Scientist: The target is a MIP18 family-like domain-containing protein: MSEVKYTEEEIEKIKDRILEALEMVVDPELGIDIVNLGLIYDIRFQQDGYTEIDMTLTTMGCPLADLLTDQIYDAMKEVPEVTKTEVKLVWTPAWTIEKMSRYARIALGIR

The starting design is an 86-residue minibinder: SARERRTVRKIIKQLEKLIKLAKQAGDDDLVVIFSMFLRLTKRHGAKVRKANKKTVKRLIRIVKKEKSGEIAKQIVRALKKLAKLL

Where does it sit?

Colleague: Its second and third helices lie across a target surface with an acidic side, around Glu20 and Glu23, and a basic side, around Arg102 and Arg111. The site also takes in the target loop from Val26 to Asp33 and a largely nonpolar helical patch of Tyr103, Ile106, Ala107 and Leu108. Structures and outcomes here are all computed, so each verdict rests on prediction rather than measurement.

Scientist: Each round is judged against the best design so far, the reference. What about the binder substitution Asp29→Trp?

Colleague: Asp29, on helix 2, forms salt bridges with target Arg102 and Arg111 and rests against Ile106. The substitution is expected to reduce affinity. The variant has no reliable placement, but losing the charge pairing is a plausible cause.

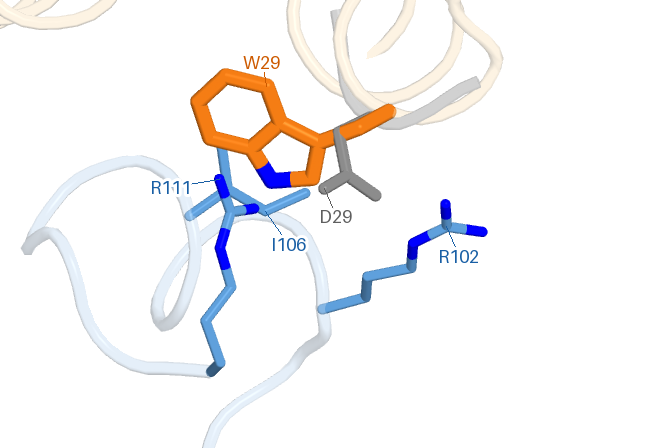
Asp29→Trp, overlaid on the earlier design's pose, with the old side chain gray, the new one orange, and target Arg102, Ile106 and Arg111 blue. In every panel, a dashed line is a polar contact in that particular model; the text goes by what most predictions agree on, which may be fewer bonds.

Scientist: And next door, Asp28→Tyr?

Colleague: Asp28 only grazes target Arg102. Tyrosine is computed to be unfavorable. Its contacts are uncertain, though a negative charge may help near that arginine even without close contact.

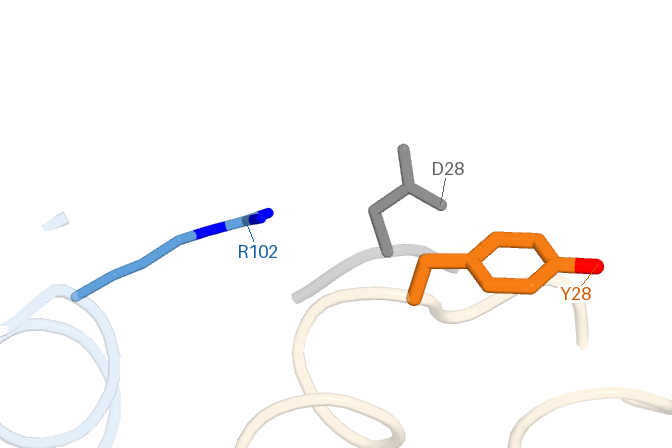
Asp28→Tyr beside target Arg102.

Scientist: Val32, also on helix 2, lies against target Arg102, Tyr103 and Ile106. What does Val32→Trp do?

Colleague: It comes out behind in the prediction, with no dependable binding arrangement. The indole may be too large for the space valine fills.

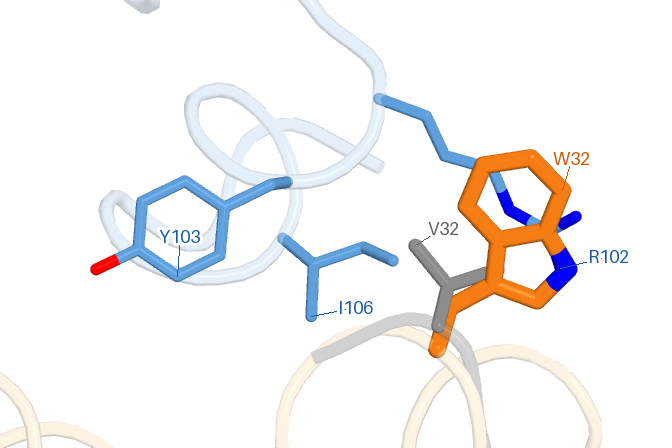
Val32→Trp with target Arg102, Tyr103 and Ile106.

Scientist: On helix 3, what about Lys54→Ile?

Colleague: Lys54 hydrogen-bonds to the backbone of target Pro28. The substitution brings a large predicted gain and enters the reference. Ile54 sits against target Gly31, while the salt bridge from binder Glu66 to target Arg111 disappears. Glycine leaves the loop backbone accessible, and covering it with a nonpolar side chain probably outweighs those polar contacts.

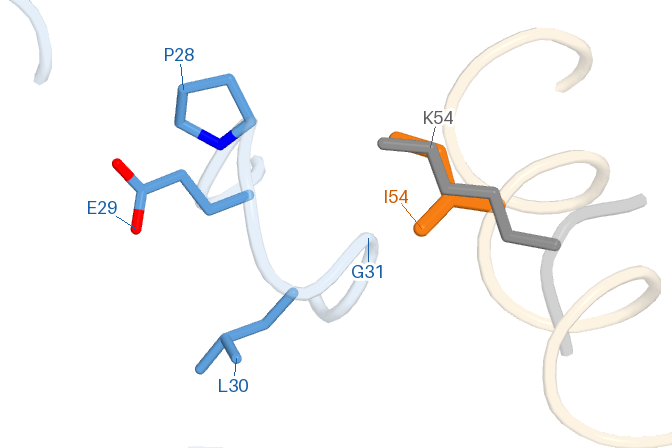
Lys54→Ile beside the target loop from Pro28 to Gly31.

Scientist: Met36, on helix 2, touches target Tyr103. How does Met36→Tyr fare?

Colleague: It is predicted to be strongly deleterious. The complex cannot be modelled with confidence, so I can only suggest that a rigid ring fits poorly where a flexible chain lies.

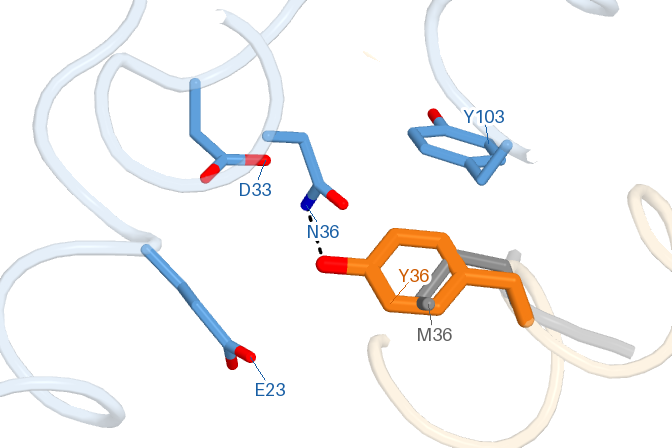
Met36→Tyr with target Glu23, Asp33, Asn36 and Tyr103.

Scientist: What about His44→Lys, further along that helix?

Colleague: His44 hydrogen-bonds to target Glu23 and the Glu20 backbone, and nestles against Glu23 and Met24. Lysine is expected to reduce affinity sharply. No trustworthy pose emerges, but a positive charge apparently cannot replace the ring's shape and hydrogen-bonding geometry.

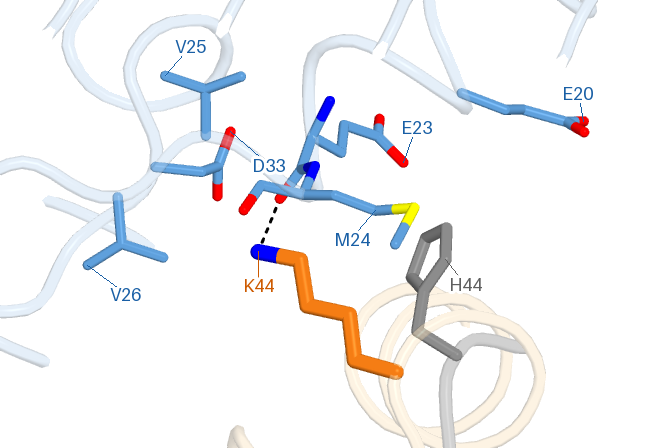
His44→Lys with target residues including Glu20, Glu23 and Met24.

Scientist: And Arg58→Val, on helix 3?

Colleague: Arg58 hydrogen-bonds to the backbone of target Leu30 and Ala107 and leans on Leu108. The predicted loss is large. The variant's placement is unresolved, though valine's short, nonpolar side chain presumably cannot bridge the target's loop and helix.

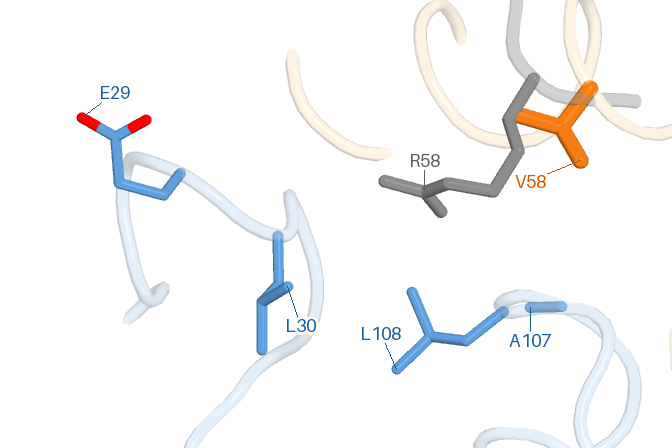
Arg58→Val with target Glu29, Leu30, Ala107 and Leu108.

Scientist: In the reference, Val32 contacts target Tyr103 and Ile106. What happens with Val32→Glu?

Colleague: That is computed to be unfavorable. Glutamate gains a salt bridge to target Arg102 and keeps Tyr103, but loses Ile106. Together with the tryptophan result, this suggests a preference for compact nonpolar packing.

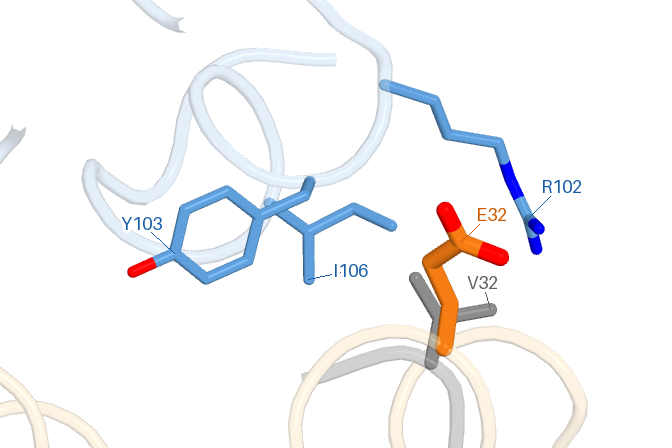
Val32→Glu with target Arg102, Tyr103 and Ile106.

Scientist: Phe37, on helix 2, also meets target Tyr103. What of Phe37→Ile?

Colleague: It falls behind in the prediction. Isoleucine hardly reaches Tyr103, and binder Val32 and Ala51 lose their respective contacts with target Ile106 and Gly31. The phenyl ring may help seat both helices.

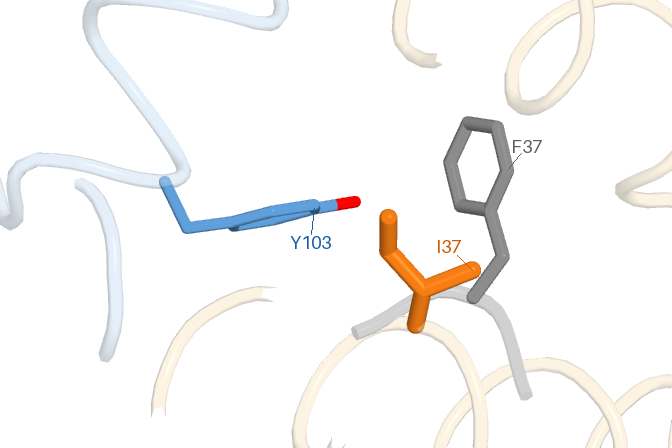
Phe37→Ile beside target Tyr103.

Scientist: How about Thr55→Val, on helix 3?

Colleague: Thr55 hydrogen-bonds to the backbone of target Gly31. Valine is expected to enhance affinity greatly and joins the reference. It presses against target Gly31 and Ala107, and binder Arg58 gains a hydrogen bond to the backbone of target Glu29. Exchanging a hydroxyl for a methyl probably suits this nonpolar spot while preserving shape.

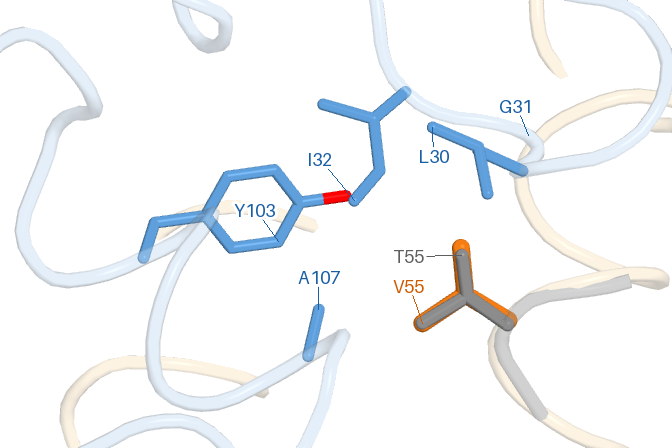
Thr55→Val with target Leu30, Gly31, Ile32, Tyr103 and Ala107.

Scientist: Back at Met36, which rests on target Tyr103, what does Met36→Glu do?

Colleague: It is predicted to be beneficial and is carried forward. Glu36 keeps the Tyr103 contact and adds a hydrogen bond to target Asn36. It also lies near the like charge of target Asp33, a cost the new bond may outweigh.

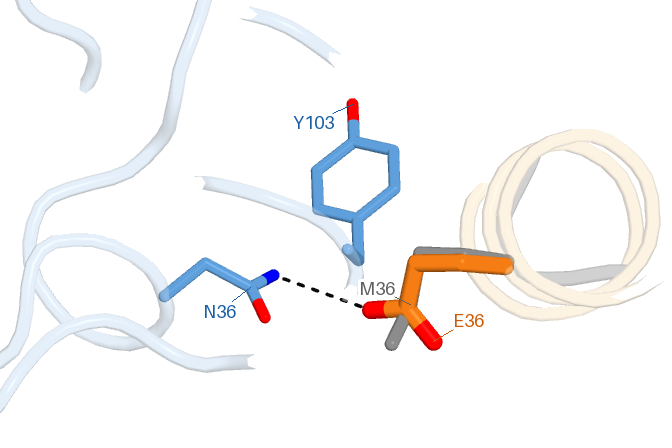
Met36→Glu with target Asn36 and Tyr103.

Scientist: Binder Ile33, on helix 2, touches target Tyr103, Ile106 and Ala107. And Ile33→Val?

Colleague: The prediction is about neutral, so the reference keeps isoleucine. Valine loses Ala107, but binder Val32 recovers a contact with target Tyr103 that the reference lacks, which may compensate.

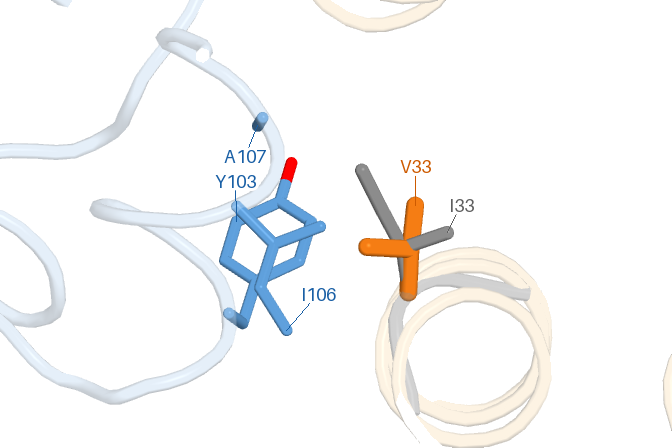
Ile33→Val with target Tyr103, Ile106 and Ala107.

Scientist: What about Glu36→Gln, given that Glu36 bonds to target Asn36, touches Tyr103 and sits near Asp33?

Colleague: It gives a predicted loss. Glutamine removes the charge repulsion and retains Tyr103, but lacks the bond to Asn36. That supports the hydrogen bond as the source of glutamate's advantage.

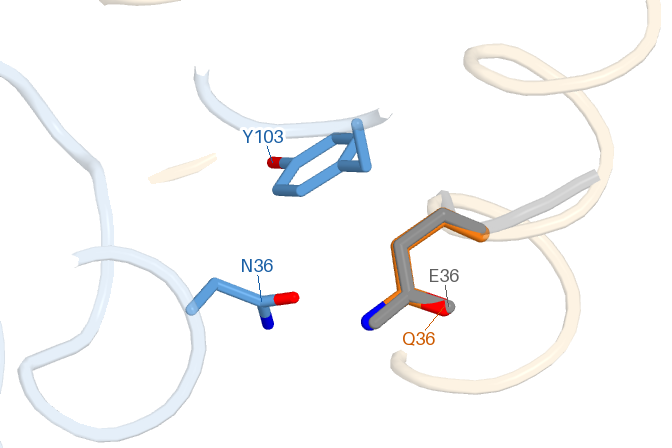
Glu36→Gln with target Asn36 and Tyr103.

Scientist: How does Arg58→Val fare in the present reference?

Colleague: Arg58 now bonds to the backbone of target Glu29, Leu30 and Ala107 and lies along Leu30 and Leu108. Valine is again computed to be highly unfavorable. It merely brushes Ala107, so the missing hydrogen bonds and packing are the likely cause.

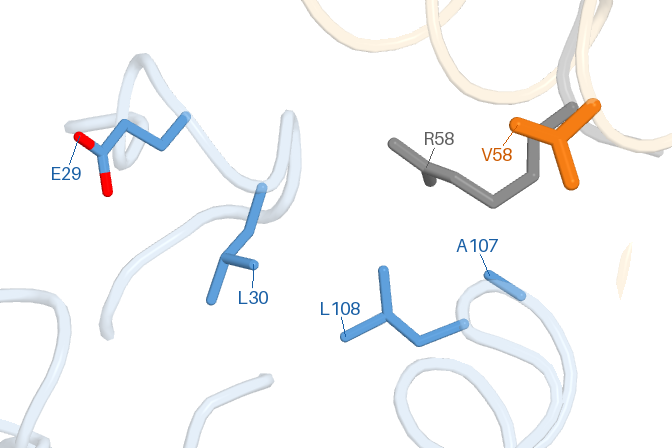
Arg58→Val with target Glu29, Leu30, Ala107 and Leu108.

Scientist: Leu40, on helix 2, sits against target Glu23. What does Leu40→Ile give?

Colleague: It is expected to reduce affinity. Isoleucine scarcely contacts Glu23, and binder Glu36 is no longer close to target Asp33. Branching nearer the backbone probably spoils the fit, despite the equal size.

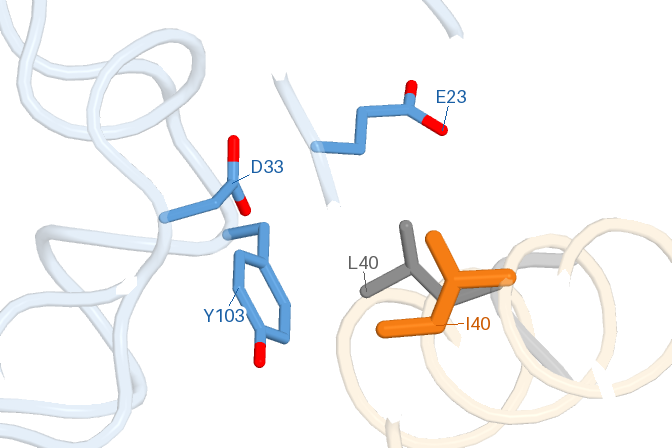
Leu40→Ile with target Glu23, Asp33 and Tyr103.

Scientist: And Phe37→Tyr, where the ring meets target Tyr103?

Colleague: It comes out far behind in the prediction. Tyr37 still touches Tyr103, as binder Val32 now does too, so the contacts do not explain the result. Burying a hydroxyl without a partner is one possibility.

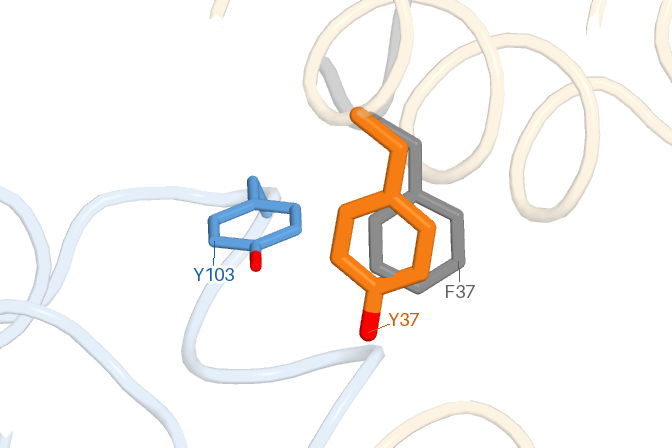
Phe37→Tyr beside target Tyr103.

Scientist: What about Phe37→Trp at that same contact?

Colleague: The predicted loss is large. Tryptophan makes only glancing contact with target Tyr103, while binder Arg43 and Val55 lose their packing against target Glu20 and Ala107, respectively. The bigger ring seems to disturb the wider interface.

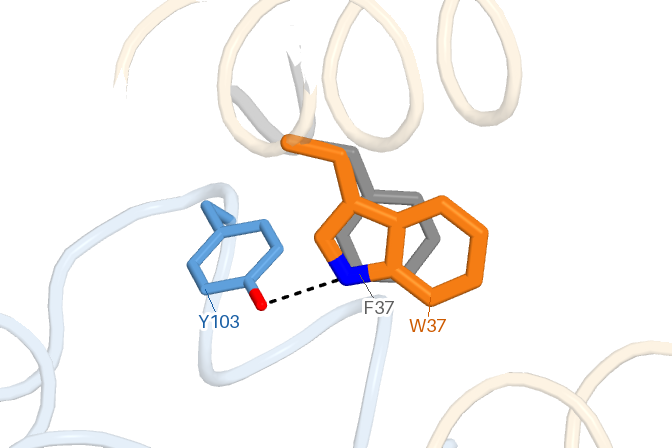
Phe37→Trp beside target Tyr103.

Scientist: His44 still engages target Glu20, Glu23 and Met24. How does His44→Arg do?

Colleague: It is predicted to be strongly deleterious. Arginine keeps the Glu20 backbone bond and the Met24 contact and adds a salt bridge to target Glu78, but loses Glu23. As with lysine, a long cation appears to be a poor substitute for histidine's fit.

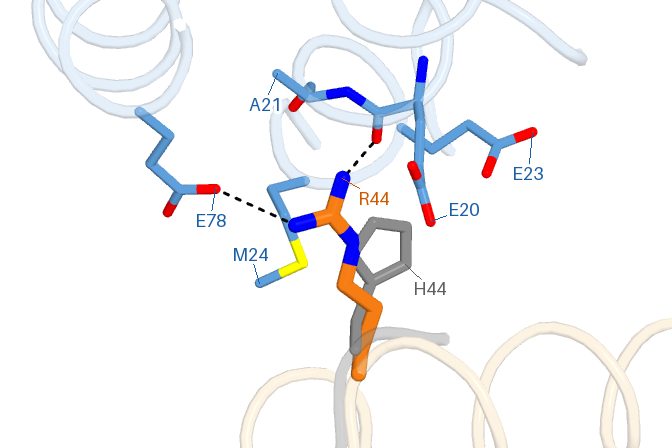
His44→Arg with target Glu20, Ala21, Glu23, Met24 and Glu78.

Scientist: Ile54 covers target Gly31. What happens with Ile54→Arg?

Colleague: Expected affinity drops steeply. Arginine touches Gly31 and bonds to the backbone of target Pro28, as lysine does in the start. Binder Arg58 loses its bond to target Glu29, and binder Glu36 is no longer near target Asp33. Both cations trail isoleucine, suggesting that this spot prefers a nonpolar partner.

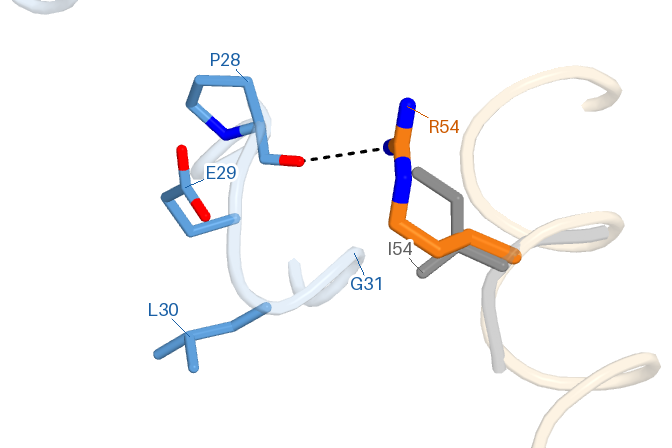
Ile54→Arg beside the target loop from Pro28 to Gly31.

Scientist: Which design ranks best overall?

Colleague: The one carrying Met36→Glu + Lys54→Ile + Thr55→Val. It comes out far ahead of the start in the prediction, with a confidently modelled interface. Its sequence is: SARERRTVRKIIKQLEKLIKLAKQAGDDDLVVIFSEFLRLTKRHGAKVRKANKIVVKRLIRIVKKEKSGEIAKQIVRALKKLAKLL

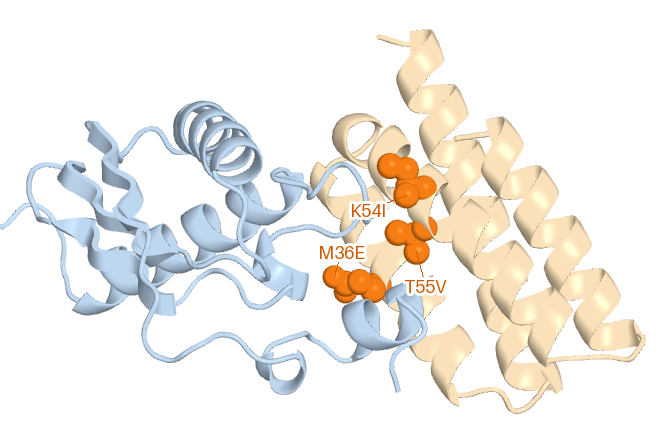
The final complex, with the target pale blue, the binder pale orange, and side chains that differ from the start as orange spheres.

Scientist: So what does this target want from a binder?

Colleague: On binder helix 3, the predictions favor branched nonpolar side chains, Ile54 and Val55, over target Gly31, with Arg58 reaching the backbone of both the target loop and Ala107.

On helix 2, they favor Asp28 and Asp29 facing the target's arginines, and compact nonpolar residues at 32 and 33 against the patch around target Ile106, with isoleucine or valine serving about equally at 33. Binder Phe37 suits target Tyr103, binder Glu36 supplies a hydrogen bond to target Asn36, and binder Leu40 and His44 fit against target Glu23.

The predictions argue against large aromatics at binder positions 28, 29, 32 and 36, long cations at 44 and 54, and shortening Arg58. Even close relatives of Phe37 and Leu40 are disfavored. A new salt bridge is no guarantee either: at 32 and 44, it comes with lost packing and lower predicted affinity.